Target, an HTH arsR-type domain-containing protein from Pseudomonadota: MQADPLDTTYRALGDPSRRAMLQHLAHSRSLTVSELAAPLPIALPTVLKHLGVLERAHLVCRKKTGRTVMVTLAPAAMAEAMAWLERTEKFWTSRLDRLAETIPTARSPVLSPPTKESS

Starting design, an 82-residue minibinder with three helices: SYEETVVNLFALLIAATMMEFFEKADENGGDVSLEEIIDALSEASGFYSLMIEHAKKHNVELTDFQKRMADRIFRLLKKALS

Predicted starting complex, target first:
């Protein structure tokens, strides 16, 4: 019954267009809304809706630079989320180890006798 | 620094990719195909590759945690593809 302290963040990252917007910001440091929207195959009103979602999740912020409004990544929220990921390393390794158990260990689909060794 | 923020962004994108996959798997009672596993690990590995490239280019040091998780993701993908 534990609340996910990053649920809002992960929901905001669950959309390919929002992930693409964030990657664009990573490359370019800060962008106007028009610049952010330009390479995306989505209409500007949709970009504005996505930007709102990212801003409410504190993943980006809008800053006035002179007469222009610029969009940037939000460093404090990203650092906080990263710190949380580090504190939950056992959860991540447990889930990844469980995933590994479902991946076939044999290279070939050809019949192979099971080999069992104690060490 | 901003370059550290970019590394943190990639770490979050990796986590979101894997959480999305785990949630889907949990909804199916753990029943996922190898193809679905490869797709998720390939996306996560791609973000790790970008993160490593960015860190190298800008002299950002990855944490031990980031290095351990990258190694684990890359190993799992290699296993799934073999």
């Amino acid at each position: 019954m534990q609340a996910d302290p990053l649920d809002t963040t992960y929901r905001a990252l669950g959309d390919p267009s929002r992930r693409a917007m964030l990657q664009h910001l990573a490359h370019s440091r800060s962008l106007t809304v028009s610049e952010l929207a330009a390479p995306l195959p989505i209409a500007l009103p949709t970009v504005l809706k996505h930007l709102g979602v990212l801003e409410r999740a504190h993943l980006v912020c809008r800053k006035k630079t002179g007469r222009t409004v610029m969009v940037t990544l939000a460093p404090a929220a990203m650092a906080e989320a990263m710190a949380w990921l580090e504190r939950t390393e056992k959860f991540w390794t447990s889930r990844l180890d469980r995933l590994a158990e479902t991946i076939p260990t044999a290279r070939s689909p050809v019949l192979s006798p099971p080999t069992k060794e104690s060490s | 620094s901003y370059e550290e923020t970019v590394v943190n962004l990639f770490a979050l994108l990796i986590a979101a990719t894997m959480m999305e996959f785990f949630e889907k798997a949990d909804e199916n009672g753990g029943d996922v195909s190898l193809e679905e596993i490869i797709d998720a690990l390939s996306e996560a590995s791609g973000f790790y590759s970008l993160m490593i490239e960015h860190a190298k280019k800008h002299n950002v040091e990855l944490t031990d945690f980031q290095k351990r998780m990258a190694d684990r993701i890359f190993r799992l993908l290699k296993k799934a593809l073999s």

The site was a long, mostly helical surface. Binder helix 1 lay along a hydrophobic stretch running from target Leu73 and Met78 to Trp92, while helix 3 followed the target from Met82 to Ile103. Helix 2 approached target Arg19, Gln23 and Leu99. Target Arg19, Arg29, Glu89, Arg95 and Asp97 offered partners for salt bridges. Every structure and binding effect here was computed rather than measured. Each trial was made from, and compared with, the best design so far, called the baseline.

Trial 1. The interaction made by the Leu13Gln + Ala15Ile variant lost predicted strength against the starting design. On binder helix 1, Leu13 had rested against target Arg19, whereas glutamine only grazed target Leu13, Arg19 and Leu22. Ile15 kept alanine's contacts with target Leu85 and Trp92, but binder Met19 lost target Phe91 and binder Phe22 lost Trp92. Either a poorer hydrophobic fit at position 13 or crowding at 15 could have been responsible. Neither mutation was kept.

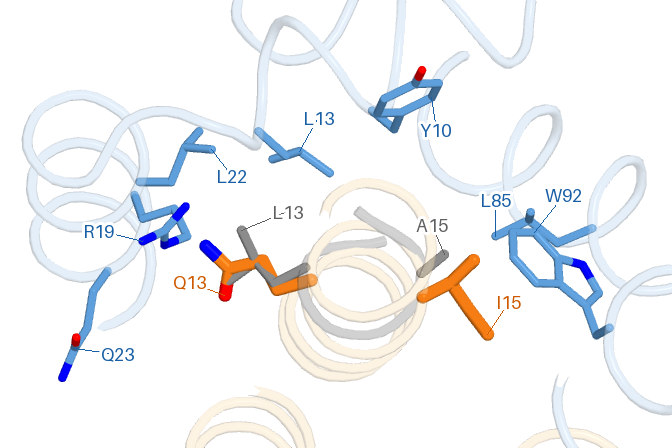
Leu13Gln + Ala15Ile, with old side chains in gray, new ones in orange and target residues, including Arg19, Leu22, Leu85 and Trp92, in blue. Only one of the repeated predictions is pictured each time, with dashes for its possible hydrogen bonds; the discussion ignores those that don't recur across predictions.

Trial 2. Bearing Leu13Ala + Ile37Leu, the binder was predicted to bind less strongly. Ala13 no longer reached target Arg19 and only brushed target Leu13. On helix 2, Leu37 met target Leu99 and Ile103 just as isoleucine had. The binder again lost the Met19 and Phe22 contacts with the target's aromatic rings. This cast suspicion on position 13, though neither mutation was isolated. Both were dropped.

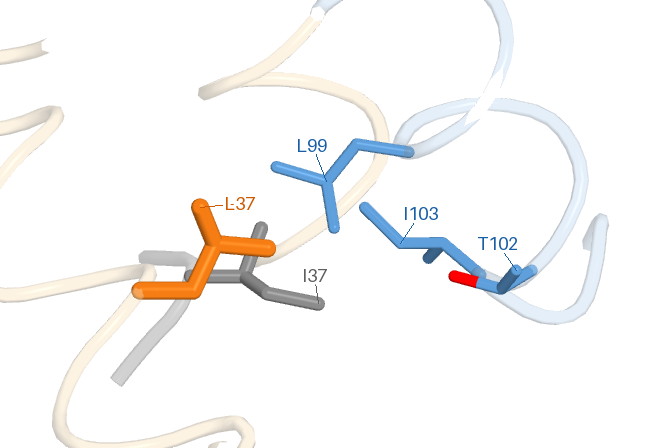
Ile37Leu beside target Leu99, Thr102 and Ile103.

Trial 3. With Tyr2Arg + Met19Leu, predicted binding held steady. At the start of helix 1, Tyr2 had hydrogen-bonded to the backbone of target Leu25 and leaned on target Arg29 and Leu73. Arginine added bonds to the target backbone at Ala26 and Ser28 but gave up Leu73. Leu19 retained target Phe91 and Trp92 and added Tyr10. Gains and losses may have cancelled, and the baseline stayed.

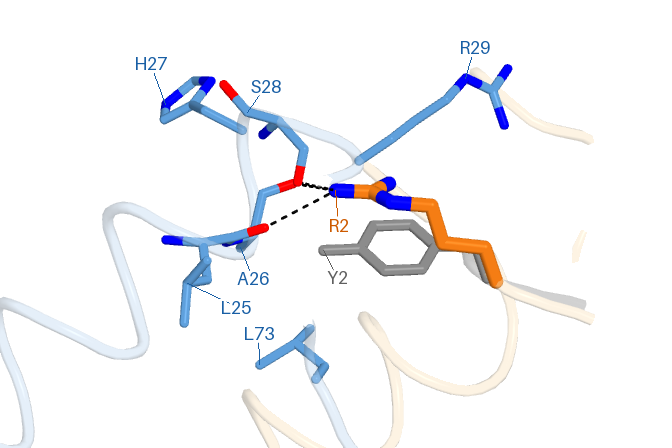
Tyr2Arg with target residues Leu25 through Arg29 and Leu73.

Trial 4. For Phe47Asn, binding was expected to hold. The phenylalanine on helix 2 had only skimmed target Gln23, while asparagine hydrogen-bonded to it, a natural pairing of amides. Binder Leu13 also reached Gln23, but binder Phe22 lost target Trp92. The rearrangement brought no clear net benefit and was not adopted.

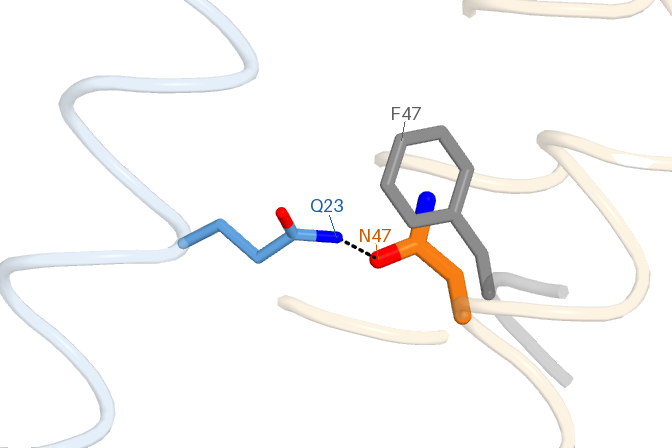
Phe47Asn beside target Gln23.

Trial 5. Should the binder carry Ala16Leu, the prediction ran, its affinity would fall. Midway along helix 1, Ala16 had nestled against target Tyr10 and Leu13, and leucine kept only the latter. Binder Met19 lost target Phe91, and the salt bridge from binder Glu43 to target Arg19 disappeared. The larger side chain probably wedged apart closely fitting surfaces. Alanine stayed.

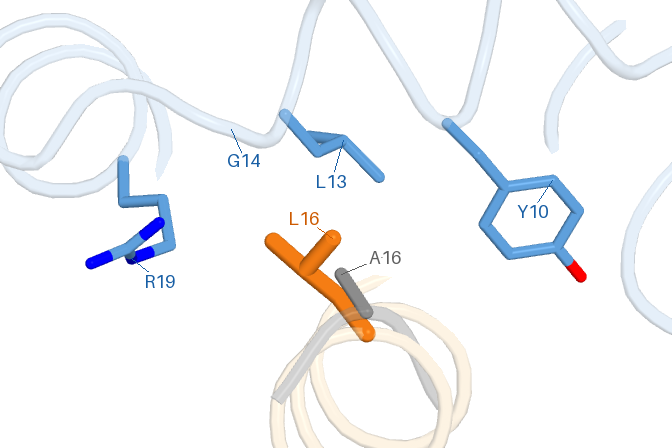
Ala16Leu among target Tyr10, Leu13, Gly14 and Arg19.

Trial 6. Following Gln66Tyr, the modelled complex showed impaired binding. On helix 3, glutamine and tyrosine both lay against target Met82, and binder Leu12 gained a contact with that methionine too. The contacts did not explain the decline. The mutation was discarded.

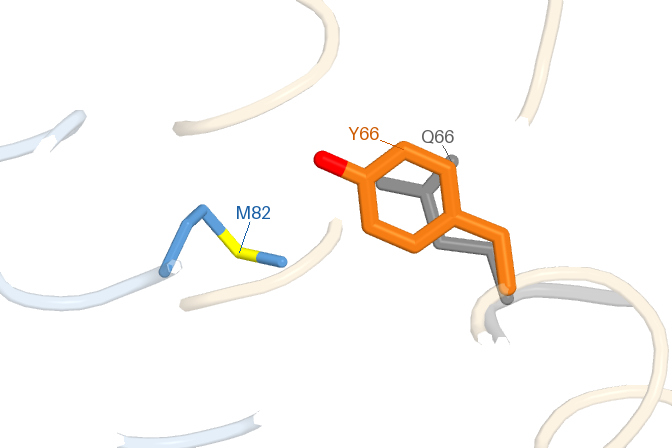
Gln66Tyr next to target Met82.

Trial 7. The interaction made by the Glu3Asp + Leu9Ala variant gained predicted strength over the baseline. Both helix 1 residues gave something up: Asp3 did not sustain glutamate's salt bridge to target Arg29, and Ala9 kept target Leu73 and Met78 but lost Leu22. Binder Tyr2 also slipped off target Leu73. In return, binder Leu12 reached target Leu13, binder Leu13 reached target Gln23, and binder Leu50 reached target His27. Removing bulk at position 9 may have let the neighbouring side chains settle closer. The pair became the new baseline.

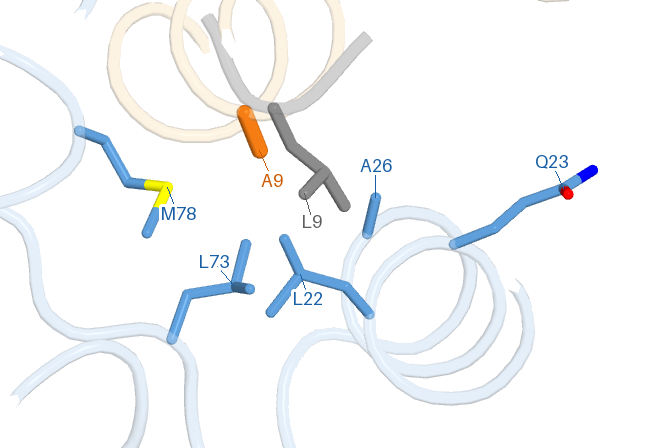
Leu9Ala facing target Leu22, Gln23, Ala26, Leu73 and Met78.

Trial 8. Bearing Met19Leu alone, the binder bound with unchanged computed strength. In this baseline Met19 already touched target Tyr10, Phe91 and Trp92, and leucine did the same. The aromatic cluster seemed to accept either of these similarly sized hydrophobic residues. Methionine was retained.

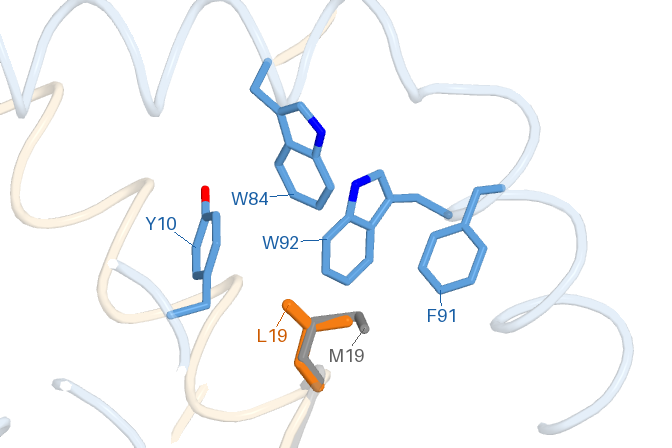
Met19Leu among target Tyr10, Trp84, Phe91 and Trp92.

Trial 9. With Leu12Ile, modelled binding stayed level. On helix 1, Leu12 had spanned target Thr9, Leu13, Met78 and Ala81. Isoleucine, which branches nearer the backbone, kept only Met78 and Ala81, and binder Leu50 lost target His27. The remaining hydrophobic contact apparently sufficed, but the baseline kept leucine.

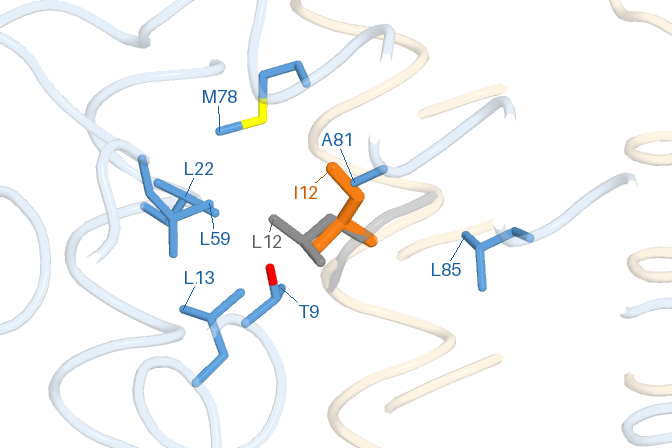
Leu12Ile surrounded by target residues including Thr9, Leu13, Met78 and Ala81.

Trial 10. For Leu13Lys, binding was expected to fall sharply. Binder Leu13 had covered target Arg19, Leu22 and Gln23. Lysine stayed against Arg19 and hydrogen-bonded to Gln23 but lost Leu22. Binder Glu43 lost its salt bridge to Arg19, while binder Met19 and Phe47 parted from target Phe91 and Gln23, respectively. Putting a positive charge beside arginine, in place of a hydrophobic side chain, was the likely cost. A preference for leucine here also fitted the earlier glutamine and alanine variants. The mutation was rejected.

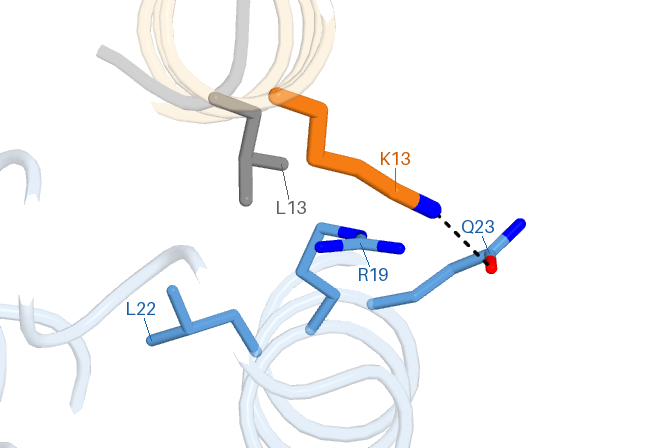
Leu13Lys beside target Arg19, Leu22 and Gln23.

Trial 11. Were the binder to carry Asn8Tyr, its predicted affinity would hold steady. On helix 1, Asn8 had lain against target Met78 and Met82. The ring kept both and extended to target Ala79, while binder Leu50 lost target His27. There seemed to be room for bulk here but little reward, and the baseline was unchanged.

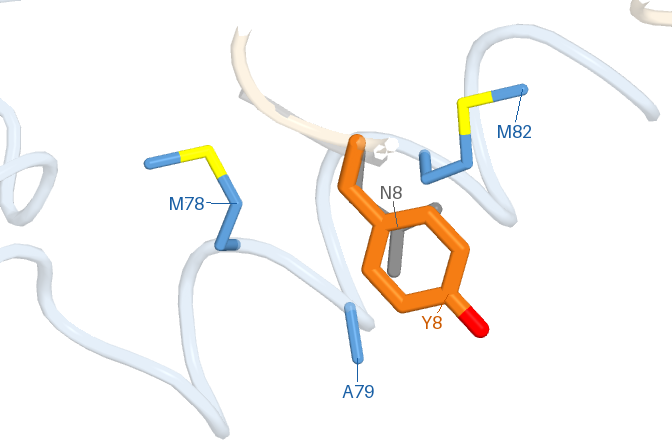
Asn8Tyr alongside target Met78, Ala79 and Met82.

Trial 12. Following Glu43Ser, the complex showed unchanged computed binding. The salt bridge from helix 2 to target Arg19 vanished, and serine found no lasting partner, though binder Tyr2 regained target Leu73. Binder Glu20 also paired with Arg19 and may have made Glu43 dispensable. Loss of this bridge alone was therefore unlikely to explain trials 5 and 10. Glutamate stayed.

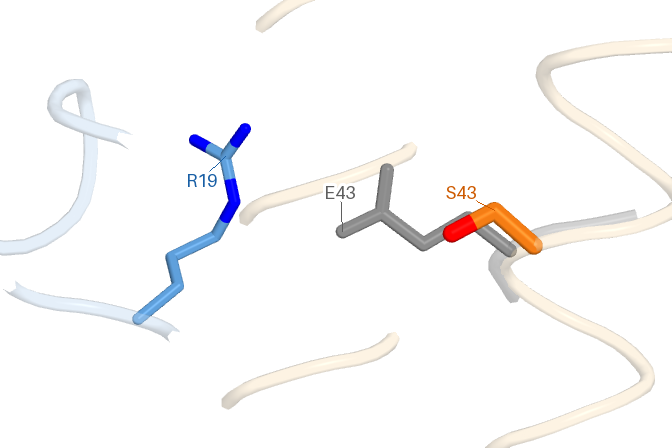
Glu43Ser near target Arg19.

Trial 13. The interaction made by the Asp3Glu variant kept the predicted strength of the baseline. Aspartate had lacked a stable target contact, and the restored glutamate only grazed target Arg29. Binder Met69 picked up target Leu96. Because this reversal left Leu9Ala as the only difference from the start, it pointed to that mutation as the source of the gain in trial 7. Asp3 remained in the baseline.

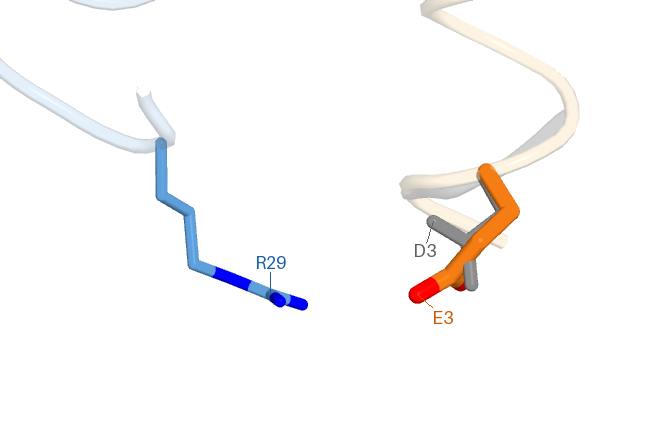
Asp3Glu near target Arg29.

Trial 14. Bearing Phe47Asn, now alongside Asp3 and Ala9, the binder was predicted to bind more strongly. Asparagine replaced the ring's contact with target Gln23 by a hydrogen bond. Binder Leu50 shifted from target His27 to Gln23, and binder Tyr2 both rested on target Leu73 and bonded to its backbone. The same mutation had been neutral in trial 4 despite also bonding to Gln23, so its value probably depended on how the surrounding helices were seated. This variant became the baseline.

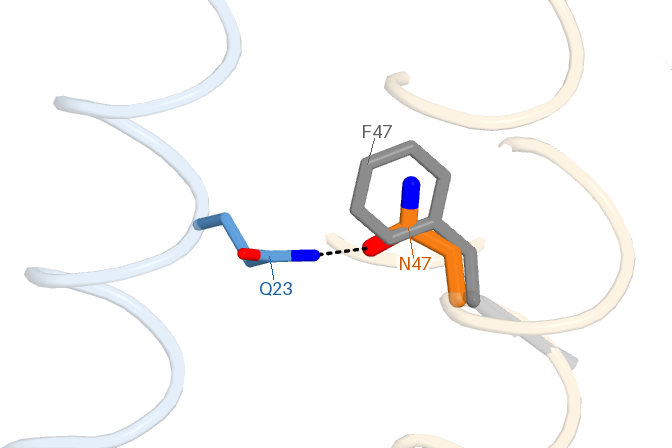
Phe47Asn with target Gln23.

Trial 15. With Ala11Pro, predicted binding weakened. Ala11 had made only glancing contact with target Met82 and Leu85. Proline sat more firmly against Met82, but binder Ala9 lost target Leu73. Proline lacks the backbone hydrogen that a helix uses for bonding, so it may have distorted helix 1. It was not kept.

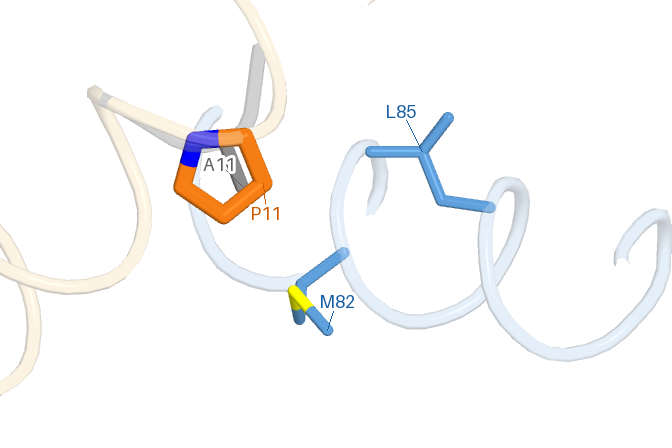
Ala11Pro beside target Met82 and Leu85.

Trial 16. For Leu12Ile + Lys79Met, binding was expected to hold. Ile12 kept target Met78 and Ala81 and exchanged target Thr9 and Leu13 for Tyr10, while binder Ala9 lost Met78. Near the end of helix 3, Lys79 had hydrogen-bonded to the backbone of target Ala100 and leaned on target Ile103. Methionine touched both without the bond. Nonpolar contact may have offset the losses, and neither mutation was carried forward.

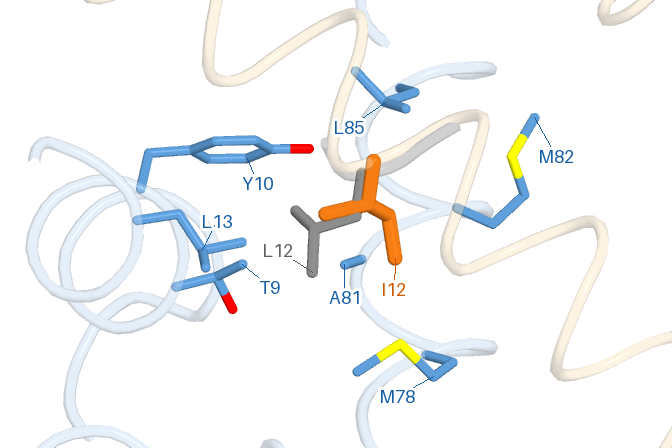
Leu12Ile with target residues including Thr9, Tyr10, Leu13, Met78 and Ala81.

Trial 17. Should the binder carry Lys79Met alone, its computed affinity would stay about the same. Methionine gave up lysine's bond to target Ala100 and this time only brushed that residue and target Ile103, Pro104 and Thr105. This edge of the interface appeared to contribute little. The baseline kept lysine.

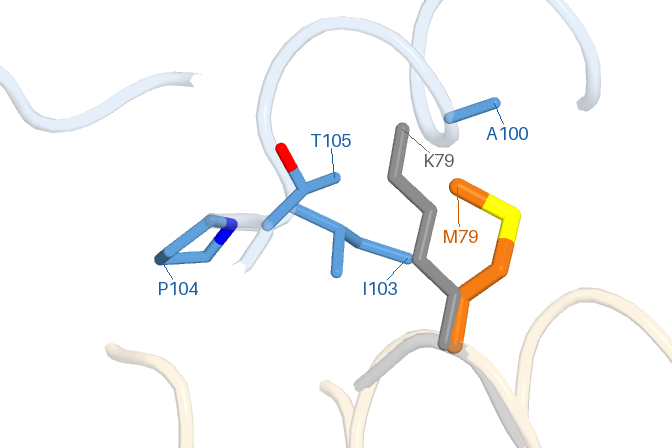
Lys79Met near target Ala100, Ile103, Pro104 and Thr105.

Trial 18. Following Arg68Lys, the modelled complex showed unchanged binding. On helix 3, Arg68 had formed a salt bridge with target Glu89, whereas lysine made no persistent contact. As at binder position 43, the bridge seemed expendable, perhaps because water competes well for such charges. Arginine stayed.

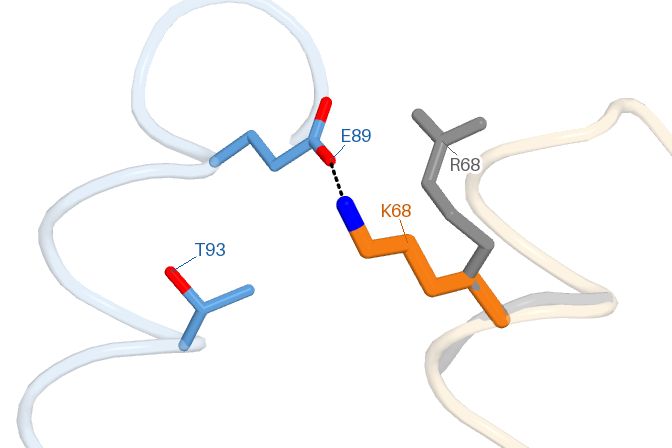
Arg68Lys near target Glu89 and Thr93.

The best design overall came from trial 14 and carried Glu3Asp + Leu9Ala + Phe47Asn. It was predicted to bind far better than the start, with a confidently modelled interface. In its final structure binder Asp3 did form a salt bridge with target Arg29, suggesting that this contact came and went.

Final design: SYDETVVNAFALLIAATMMEFFEKADENGGDVSLEEIIDALSEASGNYSLMIEHAKKHNVELTDFQKRMADRIFRLLKKALS

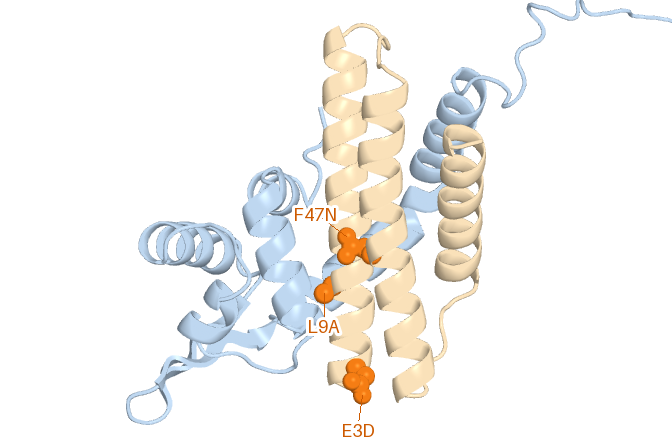
The whole final complex, with the target in pale blue, the binder in pale orange and the side chains from Glu3Asp + Leu9Ala + Phe47Asn as orange spheres.

For this target, the predictions favored an unbroken helix 1 with small and large hydrophobic side chains in particular places. They preferred alanine to leucine at binder positions 9 and 16, and leucine at 13 against target Arg19, Leu22 and Gln23. Binder position 12 accepted leucine or isoleucine, and 19 accepted methionine or leucine against the target's aromatic cluster. Asparagine at binder position 47, bonded to target Gln23, helped once Asp3 and Ala9 were present. Binder Phe22, Phe65, Ile73 and Leu76 covered the target from Met82 to Ala100, although they were never varied.

The salt bridges from binder positions 3, 43 and 68 and the hydrogen bond from 79 each mattered little to predicted binding. The predictions argued against bulk at 16, proline at 11, tyrosine at 66, probably a small or polar residue at 13, and above all a lysine at 13 beside target Arg19.